Target, a HEPN AbiU2-like domain-containing protein from Marinobacter adhaerens (possibly a single domain of it): MLVRNTRTGEQLDLEGSVAERWHHSCSPWTYGWKSKINPTGYNFSEIEPESMHQFWNNNMAFVRSALIARQLSASIKELGVTNIIWTQLINSSYTTAVIEWCKAYGTNNEEFHWKKVFGENSSFITDLSWELNLTKDDLERYRVAMTEARSKRIAHSNMDGEAEIKLPQFDTAINMARATHALVIELIPRIPTEPNEIYRLNPPNFESWITHLQDSISSTIPDALAATKNVVFER

Starting binder, a 117-residue nanobody, numbered sequentially: QVQLQESGGGLVQAGGSLRLSCKASGITISSATMTWYRQAPGKERELVALIYTSGRTYTVDSVKGRFTISRDNVQNTVYLEMNNLKPEDTAVYYCNAYNLISDKHYWGQGTQVTVSS

The predicted pose of the binder on its target:
């Protein structure tokens, strides 16, 4: 089976079990079936299943907080709500989103950072780069922007009246969670497990999950804001 | 590719009625917040009415009781029923869709509503 890297022009003629791991995807390779991971780039016996699940839980917590923050921000403007409680929840949701994302991709000192979960020398970041169609330099620039935003939101560096930290667009971070889901789905079957242990990635389908999350948030937050639109709170 | 196409605008006498339509393609209106905005000459664009994914609606006080937003999920179309129109309702009316997952707003081209006294 012949495949071609649309980014580099490299061609491979894949045979046997190598051909079976190739499958159609949005990566730069144009054909056949292919795996989203390079299995030789991982030491599967050293990947702790619980650590990988916690790494993935941090991705989900990021996505939830990011969508909650977006819905709060949009609805508070549209409904003209001036309640300080909702402003506090917006700020908390943005801060939580940055913190949870950085647990997975930020600095290497986090317990469940991808370098600790998959190994510092693993192919994880290369596989992620290919799945996203972004260079490693693009990912590094994004990581620096997010870790800088985290540091300023946590580290009391509020300058008068505004915490003027320009947050990076969360679109890249949401796409990283989507791509990570796809990679982890392929990694799980290769991780050695005890005979009575079943390790599944929840959710099994990222697009169904994020759509359901959107519907739940959009059904909940605007109604709560509308119900308190005219409530005046004493400070 | 998301497209929103407004229709139903026109010239109407004060006290009259119009029904605006916004037909969507490339997006499912039941999975987005659908909003009508209007912009009179020399003024900033203002929210008129919206319908959330839950079906809950909100209408600004200046048009409450006169305007009603609704949707038809089968036709993928959002409506603005405008009754007892006044000259101050004269504006270009825009349909907007907001997708929470992409954090993107999509806009139609607008339809002119002119209310003569």
């Amino acid at each position: 089976m012949l495949v071609r890297n649309t980014r580099t022009g490299e061609q491979l003629d894949l045979e046997g079990s190598v051909a079976e791991r190739w499958h159609h995807s949005c990566s730069p390779w144009t054909y056949g079936w292919k795996s989203k991971i390079n299995p030789t780039g991982y030491n599967f016996s050293e990947i702790e299943p619980e650590s990988m699940h916690q790494f993935w839980n941090n991705n989900m917590a990021f996505v939830r907080s990011a969508l909650i923050a977006r819905q709060l921000s949009a609805s508070i403007k549209e409904l003209g709500v001036t309640n300080i409680i909702w402003t506090q929840l917006i700020n908390s949701s943005y801060t939580t989103a940055v913190i949870e994302w950085c647990k997975a991709y930020g600095t290497n000192n986090e317990e469940f950072h991808w370098k600790k979960v998959f190994g510092e020398n693993s192919s994880f970041i290369t596989d992620l780069s290919w799945e996203l169609n972004l260079t490693k330099d693009d990912l590094e620039r994004y990581r620096v922007a997010m870790t800088e935003a985290r540091s300023k939101r946590i580290a009391h560096s509020n300058m008068d009246g505004e915490a003027e930290i320009k947050l990076p667009q969360f679109d890249t971070a949401i796409n990283m969670a989507r791509a990570t889901h796809a990679l982890v789905i392929e990694l799980i079957p290769r991780i050695p497990t005890e005979p009575n242990e079943i390790y599944r990635l929840n959710p099994p389908n990222f697009e169904s999950w994020i759509t359901h999350l959107q519907d739940s948030i959009s059904s909940t937050i605007p109604d709560a804001l509308a119900a308190t639109k005219n409530v005046v709170f004493e400070r | 590719q998301v497209q929103l196409q407004e229709s139903g605008g026109g010239l109407v006498q004060a006290g009259g009625s119009l029904r605006l339509s916004c037909k969507a393609s490339g997006i499912t209106i039941s999975s987005a917040t659908m909003t009508w905005y209007r912009q009179a000459p020399g003024k900033e664009r203002e929210l008129v009415a919206l319908i959330y994914t839950s079906g809950r609606t909100y209408t600004v006080d200046s048009v409450k009781g006169r305007f009603t937003i609704s949707r038809d999920n089968v036709q993928n179309t959002v409506y603005l029923e405008m009754n007892n129109l006044k000259p101050e309702d004269t504006a270009v009316y825009y349909c907007n869709a907001y997708n929470l997952i992409s954090d993107k707003h999509y806009w139609g081209q607008g339809t002119q509503v002119t209310v003569s006294s």

The site was almost entirely helical. The binder's CDR3 lay against target Leu67, Arg70, Gln71, Ala74, Ile210 and Gln214, while its CDR2 met Leu79, Ser219, Pro222 and Asp223. All structures and effects on binding were computed, not measured. Each step modified the best design so far, called the template.

The first replacement, S31D in CDR1, was predicted to be harmful. Binder Ser31 had only grazed target Gln214, and the variant could not be docked reliably. Repulsion between the new carboxylate and nearby target Asp215 was one possible cause.

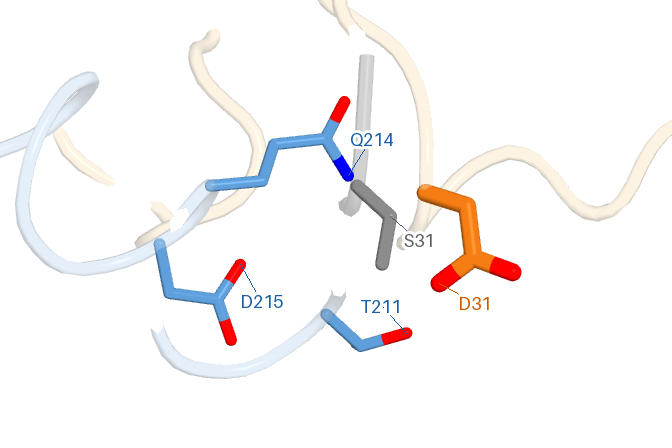
S31D beside target Thr211, Gln214 and Asp215, with the old side chain gray, the new one orange and target residues blue. Throughout, dashed lines are the polar contacts of just the one model drawn; some don't hold up in repeat predictions, and the text doesn't count them.

In CDR2, Y52G was predicted to be harmful. The ring of binder Tyr52 had rested on target Pro222, a favorable pairing of nonpolar surfaces. Glycine had no side chain to offer, and its placement was uncertain.

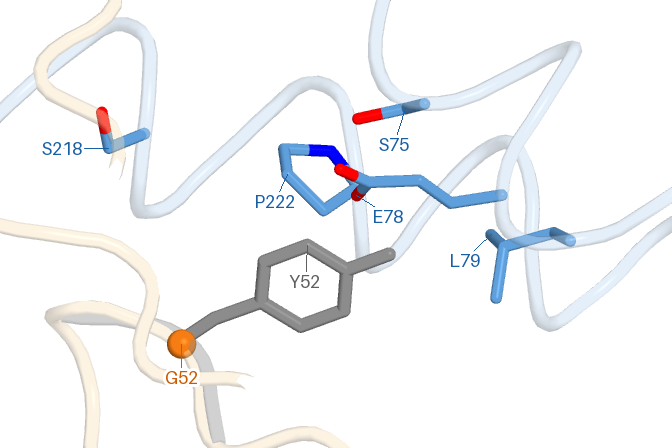
Y52G overlaid on the template's pose, near target Leu79 and Pro222.

At the same position, Y52I was predicted to be very harmful. No dependable complex emerged, which suggested that a branched hydrophobic group could not substitute for the flat ring against target Pro222.

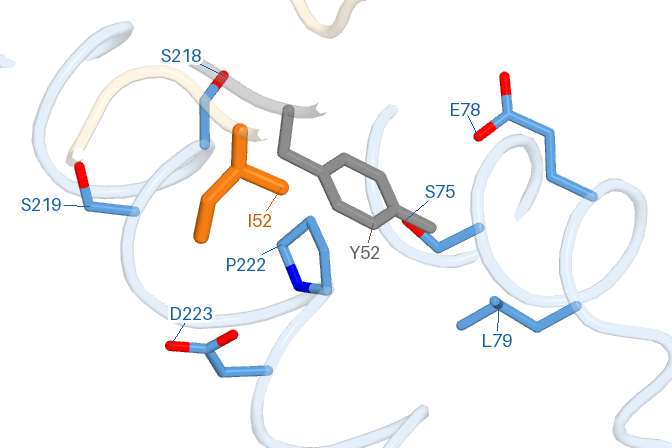
Y52I with target Ser75, Glu78, Leu79 and Pro222.

The next step combined N99Y and S102D in CDR3, with a very harmful predicted effect. Binder Asn99 had lightly touched target Gln214, and Ser102 had skimmed Arg70 and Asp171. Added bulk or charge repulsion might have been responsible, but the binding mode was unresolved and neither replacement was tested alone.

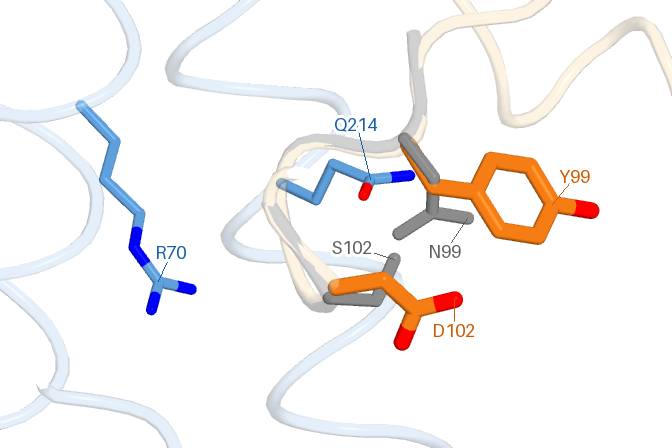
N99Y and S102D near target Arg70 and Gln214.

S102T was predicted to be harmless, leaving the ranking about level. Threonine, also small and hydroxyl-bearing, remained at the fringe of target Arg70 and Asp171, although binder Tyr98 lost contact with Ala74. The template kept its serine.

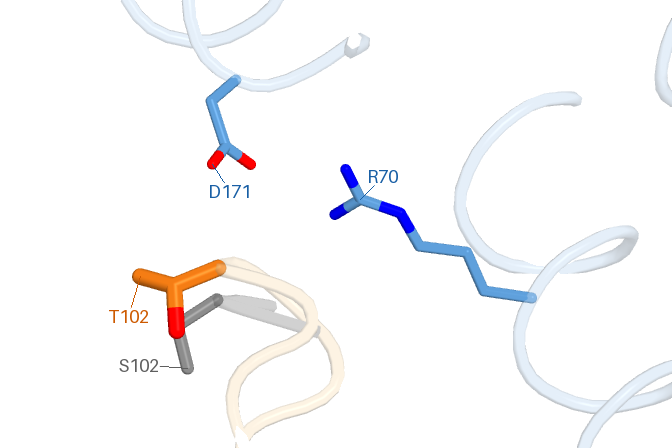
S102T beside target Arg70 and Asp171.

Together, L100T and I101M made little predicted difference. Binder Thr100 gave up leucine's packing on target Leu67 and Gln214 and hydrogen-bonded to Gln214 through its side chain instead of its backbone. Met101 left Gln214 but reached Leu67 and Ile174 as well as Ile210. Both kept their backbone bonds to Arg70, while binder Ser54 and Asn99 gained hydrogen bonds to Ser218 and Gln214, respectively. Gains and losses apparently balanced, and the pair was not retained.

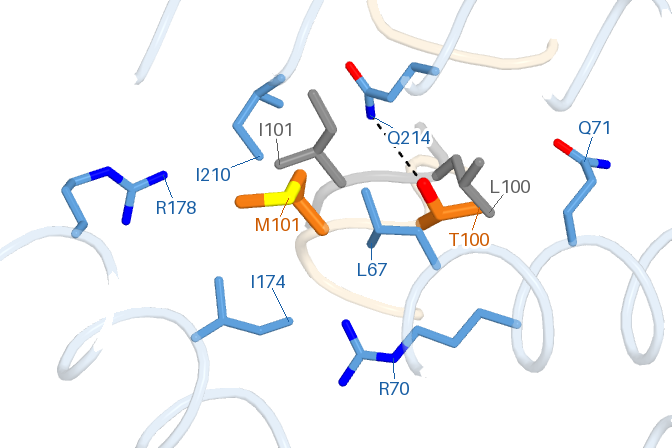
L100T and I101M among target Leu67, Arg70, Ile174, Ile210 and Gln214.

Pairing Y52G with L100Y was predicted to be very harmful. The variant lacked the ring on target Pro222, carried a larger side chain where binder Leu100 had fitted among Leu67, Arg70, Gln71 and Gln214, and found no convincing orientation. Because Y52G alone had cost less, Tyr100 may have added crowding.

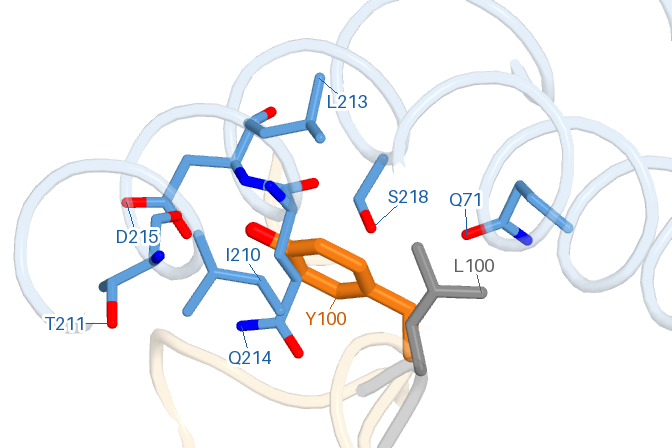
L100Y overlaid on the template's pose, near target Gln71 and Gln214.

For I101V, the prediction was a harmless change with no gain. The shorter binder side chain lost its packing on target Gln214, but still reached Ile210, and the backbone bond to Arg70 survived. The template stayed as it was.

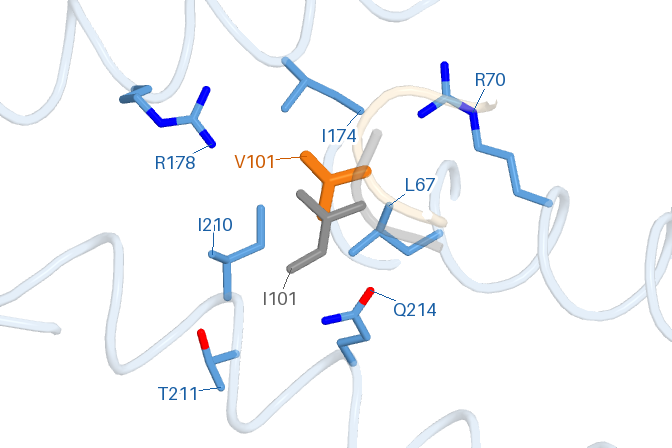
I101V with target Arg70, Ile210 and Gln214.

S31Q was predicted to be neutral and was not adopted. Binder Gln31 merely brushed target Thr211 and Gln214. Tolerance of this longer, uncharged residue suggested that aspartate's difficulty had been charge rather than size.

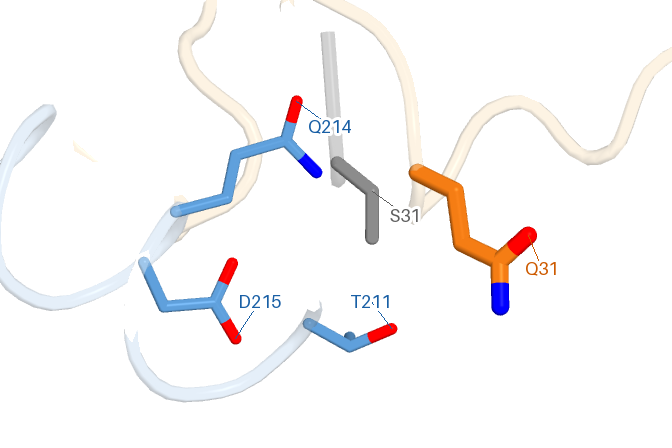
S31Q beside target Thr211, Gln214 and Asp215.

Y52K with S102T proved very harmful in the prediction. The model could not settle on an interface. Since S102T alone had been tolerated, the likelier cause was the exchange of the binder's ring on target Pro222 for a flexible, charged lysine.

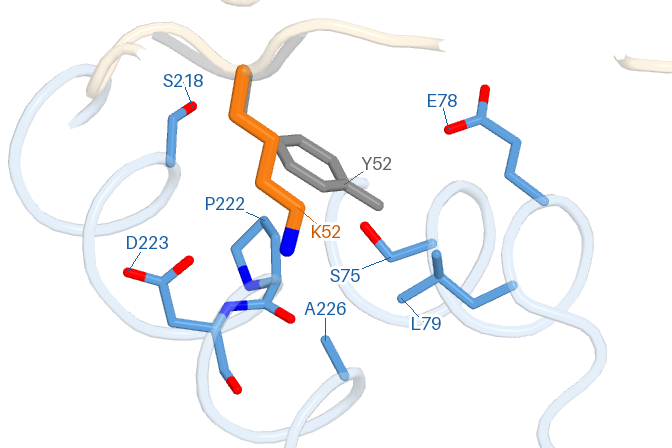
Y52K overlaid on the template's pose, near target Glu78, Pro222 and Asp223.

I101T was predicted to be very harmful. Binder Ile101 had packed against target Ile210 and Gln214, whereas the variant had no trustworthy placement. Threonine resembles the tolerated valine in shape, but has a hydroxyl in place of a methyl, so polarity beside Ile210 was the probable liability.

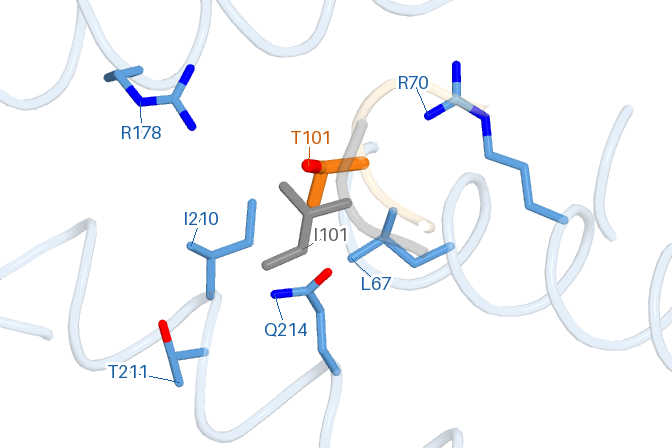
I101T with target Leu67, Arg70 and Ile210.

A harmful effect was predicted for Y58N in CDR2. Binder Tyr58 had covered target Leu79, and a short polar amide was presumably a poor partner for that nonpolar side chain. The variant's orientation remained in doubt.

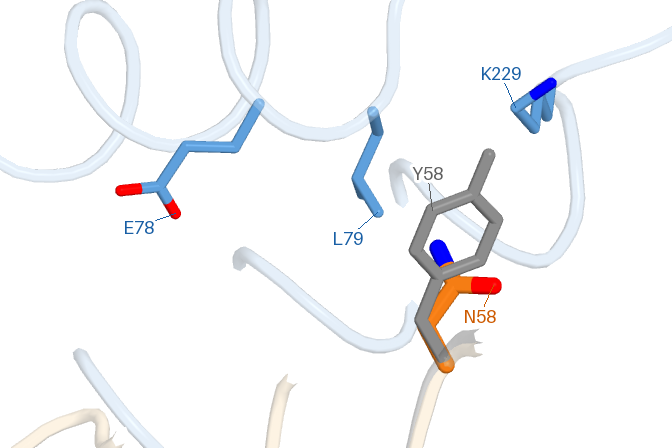
Y58N overlaid on the template's pose, near target Glu78, Leu79 and Lys229.

The step to I101W was predicted to be very harmful. No reliable complex was obtained. Although largely nonpolar, the rigid indole was probably too big for the space by target Ile210 that had accepted isoleucine, valine and methionine.

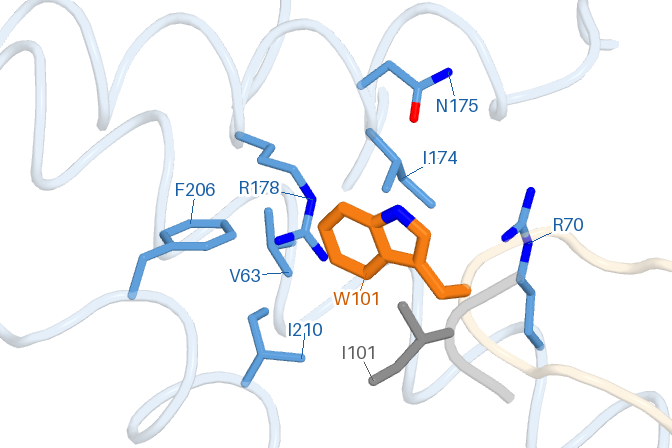
I101W among target Arg70, Ile174, Phe206 and Ile210.

In CDR3, Y98W was predicted to be helpful. Binder Tyr98 had packed only on target Ala74, whereas tryptophan also lay against Arg70 and Gln71. Alanine's small side chain probably left room for the broader ring to cover its long-chained neighbors. This variant became the template.

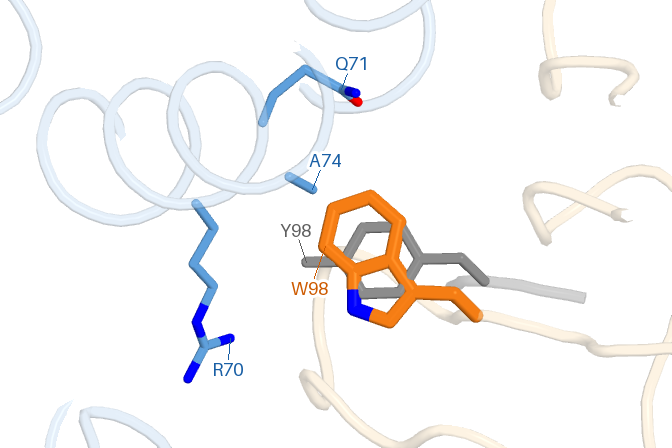
Y98W against target Arg70, Gln71 and Ala74.

On that template, R56Y and I101L were jointly predicted to be helpful, and both were carried forward. Binder Tyr56 traded arginine's salt bridge with target Asp223 for packing on Ala226. Leu101 kept Ile210 and the backbone bond to Arg70, reached Leu67, and exchanged packing on Gln214 for a backbone hydrogen bond. In CDR2, Ser54 now hydrogen-bonded to Asp223, Thr53 bonded to the backbone of Ser218, and Tyr52 gained contact with Leu79. The salt bridge thus appeared dispensable here, but the benefit could not be assigned to either replacement.

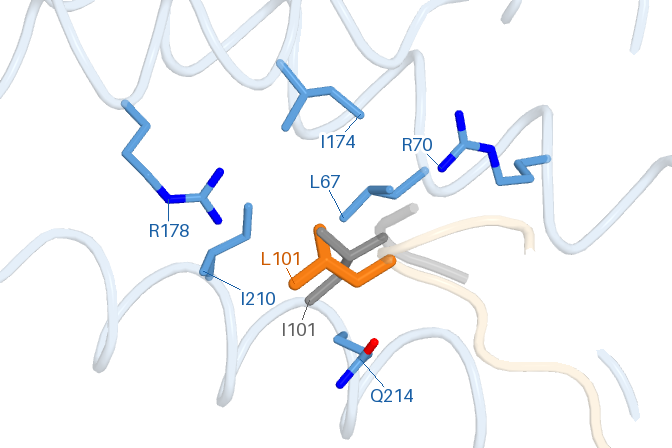
I101L among target Leu67, Arg70, Ile210 and Gln214.

Next, L100A was predicted to be helpful and gave a new template. Binder Leu100 had been packing on target Leu67, Arg70, Gln71, Gln214 and Ile217, while alanine kept only Leu67 and the backbone bond to Arg70. However, binder Asn99 and Leu101 now packed on Gln214, and Thr53 bonded to the backbone of Ser219, although Tyr52 lost a hydrogen bond to Ser75. Removing bulk may have let the neighboring residues settle closer, consistent with the tolerance of threonine and the suspected crowding by tyrosine.

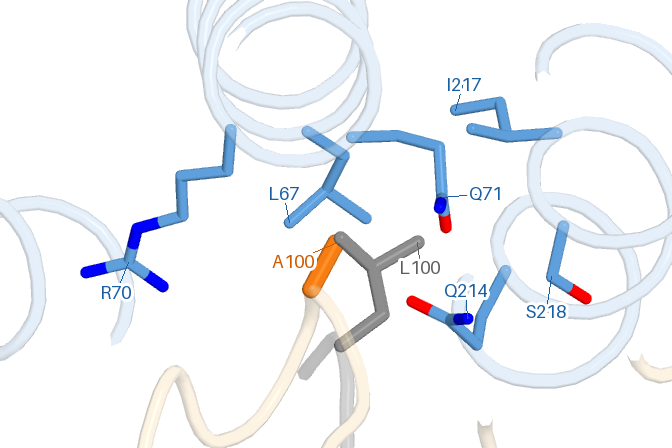
L100A with target Leu67, Arg70, Gln71 and Gln214.

That design, carrying R56Y, Y98W, L100A and I101L, was the best overall, with a confidently modelled interface and far better predicted binding than the start.

Final binder: QVQLQESGGGLVQAGGSLRLSCKASGITISSATMTWYRQAPGKERELVALIYTSGYTYTVDSVKGRFTISRDNVQNTVYLEMNNLKPEDTAVYYCNAWNALSDKHYWGQGTQVTVSS

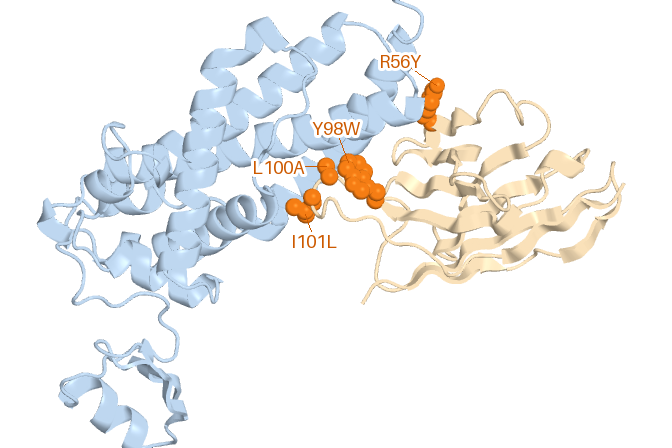
The final complex, with the target pale blue, the binder pale orange and side chains differing from the start as orange spheres.

The predictions favored a binder that gripped target Arg70 through the backbone of CDR3 positions 100 and 101 and a salt bridge from Asp103, which was never varied. Around this anchor they favored tryptophan at binder position 98 over target Ala74, a small side chain at 100, and a medium-sized nonpolar one at 101 against Ile210. In CDR2 they favored keeping Tyr52 on target Pro222 and Tyr58 on Leu79. The best model also placed binder Tyr56 on Ala226 and hydrogen-bonded Thr53 and Ser54 to Ser218, Ser219 and Asp223, while the untested framework residues Leu47 and Leu50 rested on Glu78. The predictions disfavored removing the ring at binder position 52 or 58, placing a polar or very bulky residue at 101, and introducing aspartate at 31, with more tentative warnings against Tyr100 and the combination of Tyr99 and Asp102.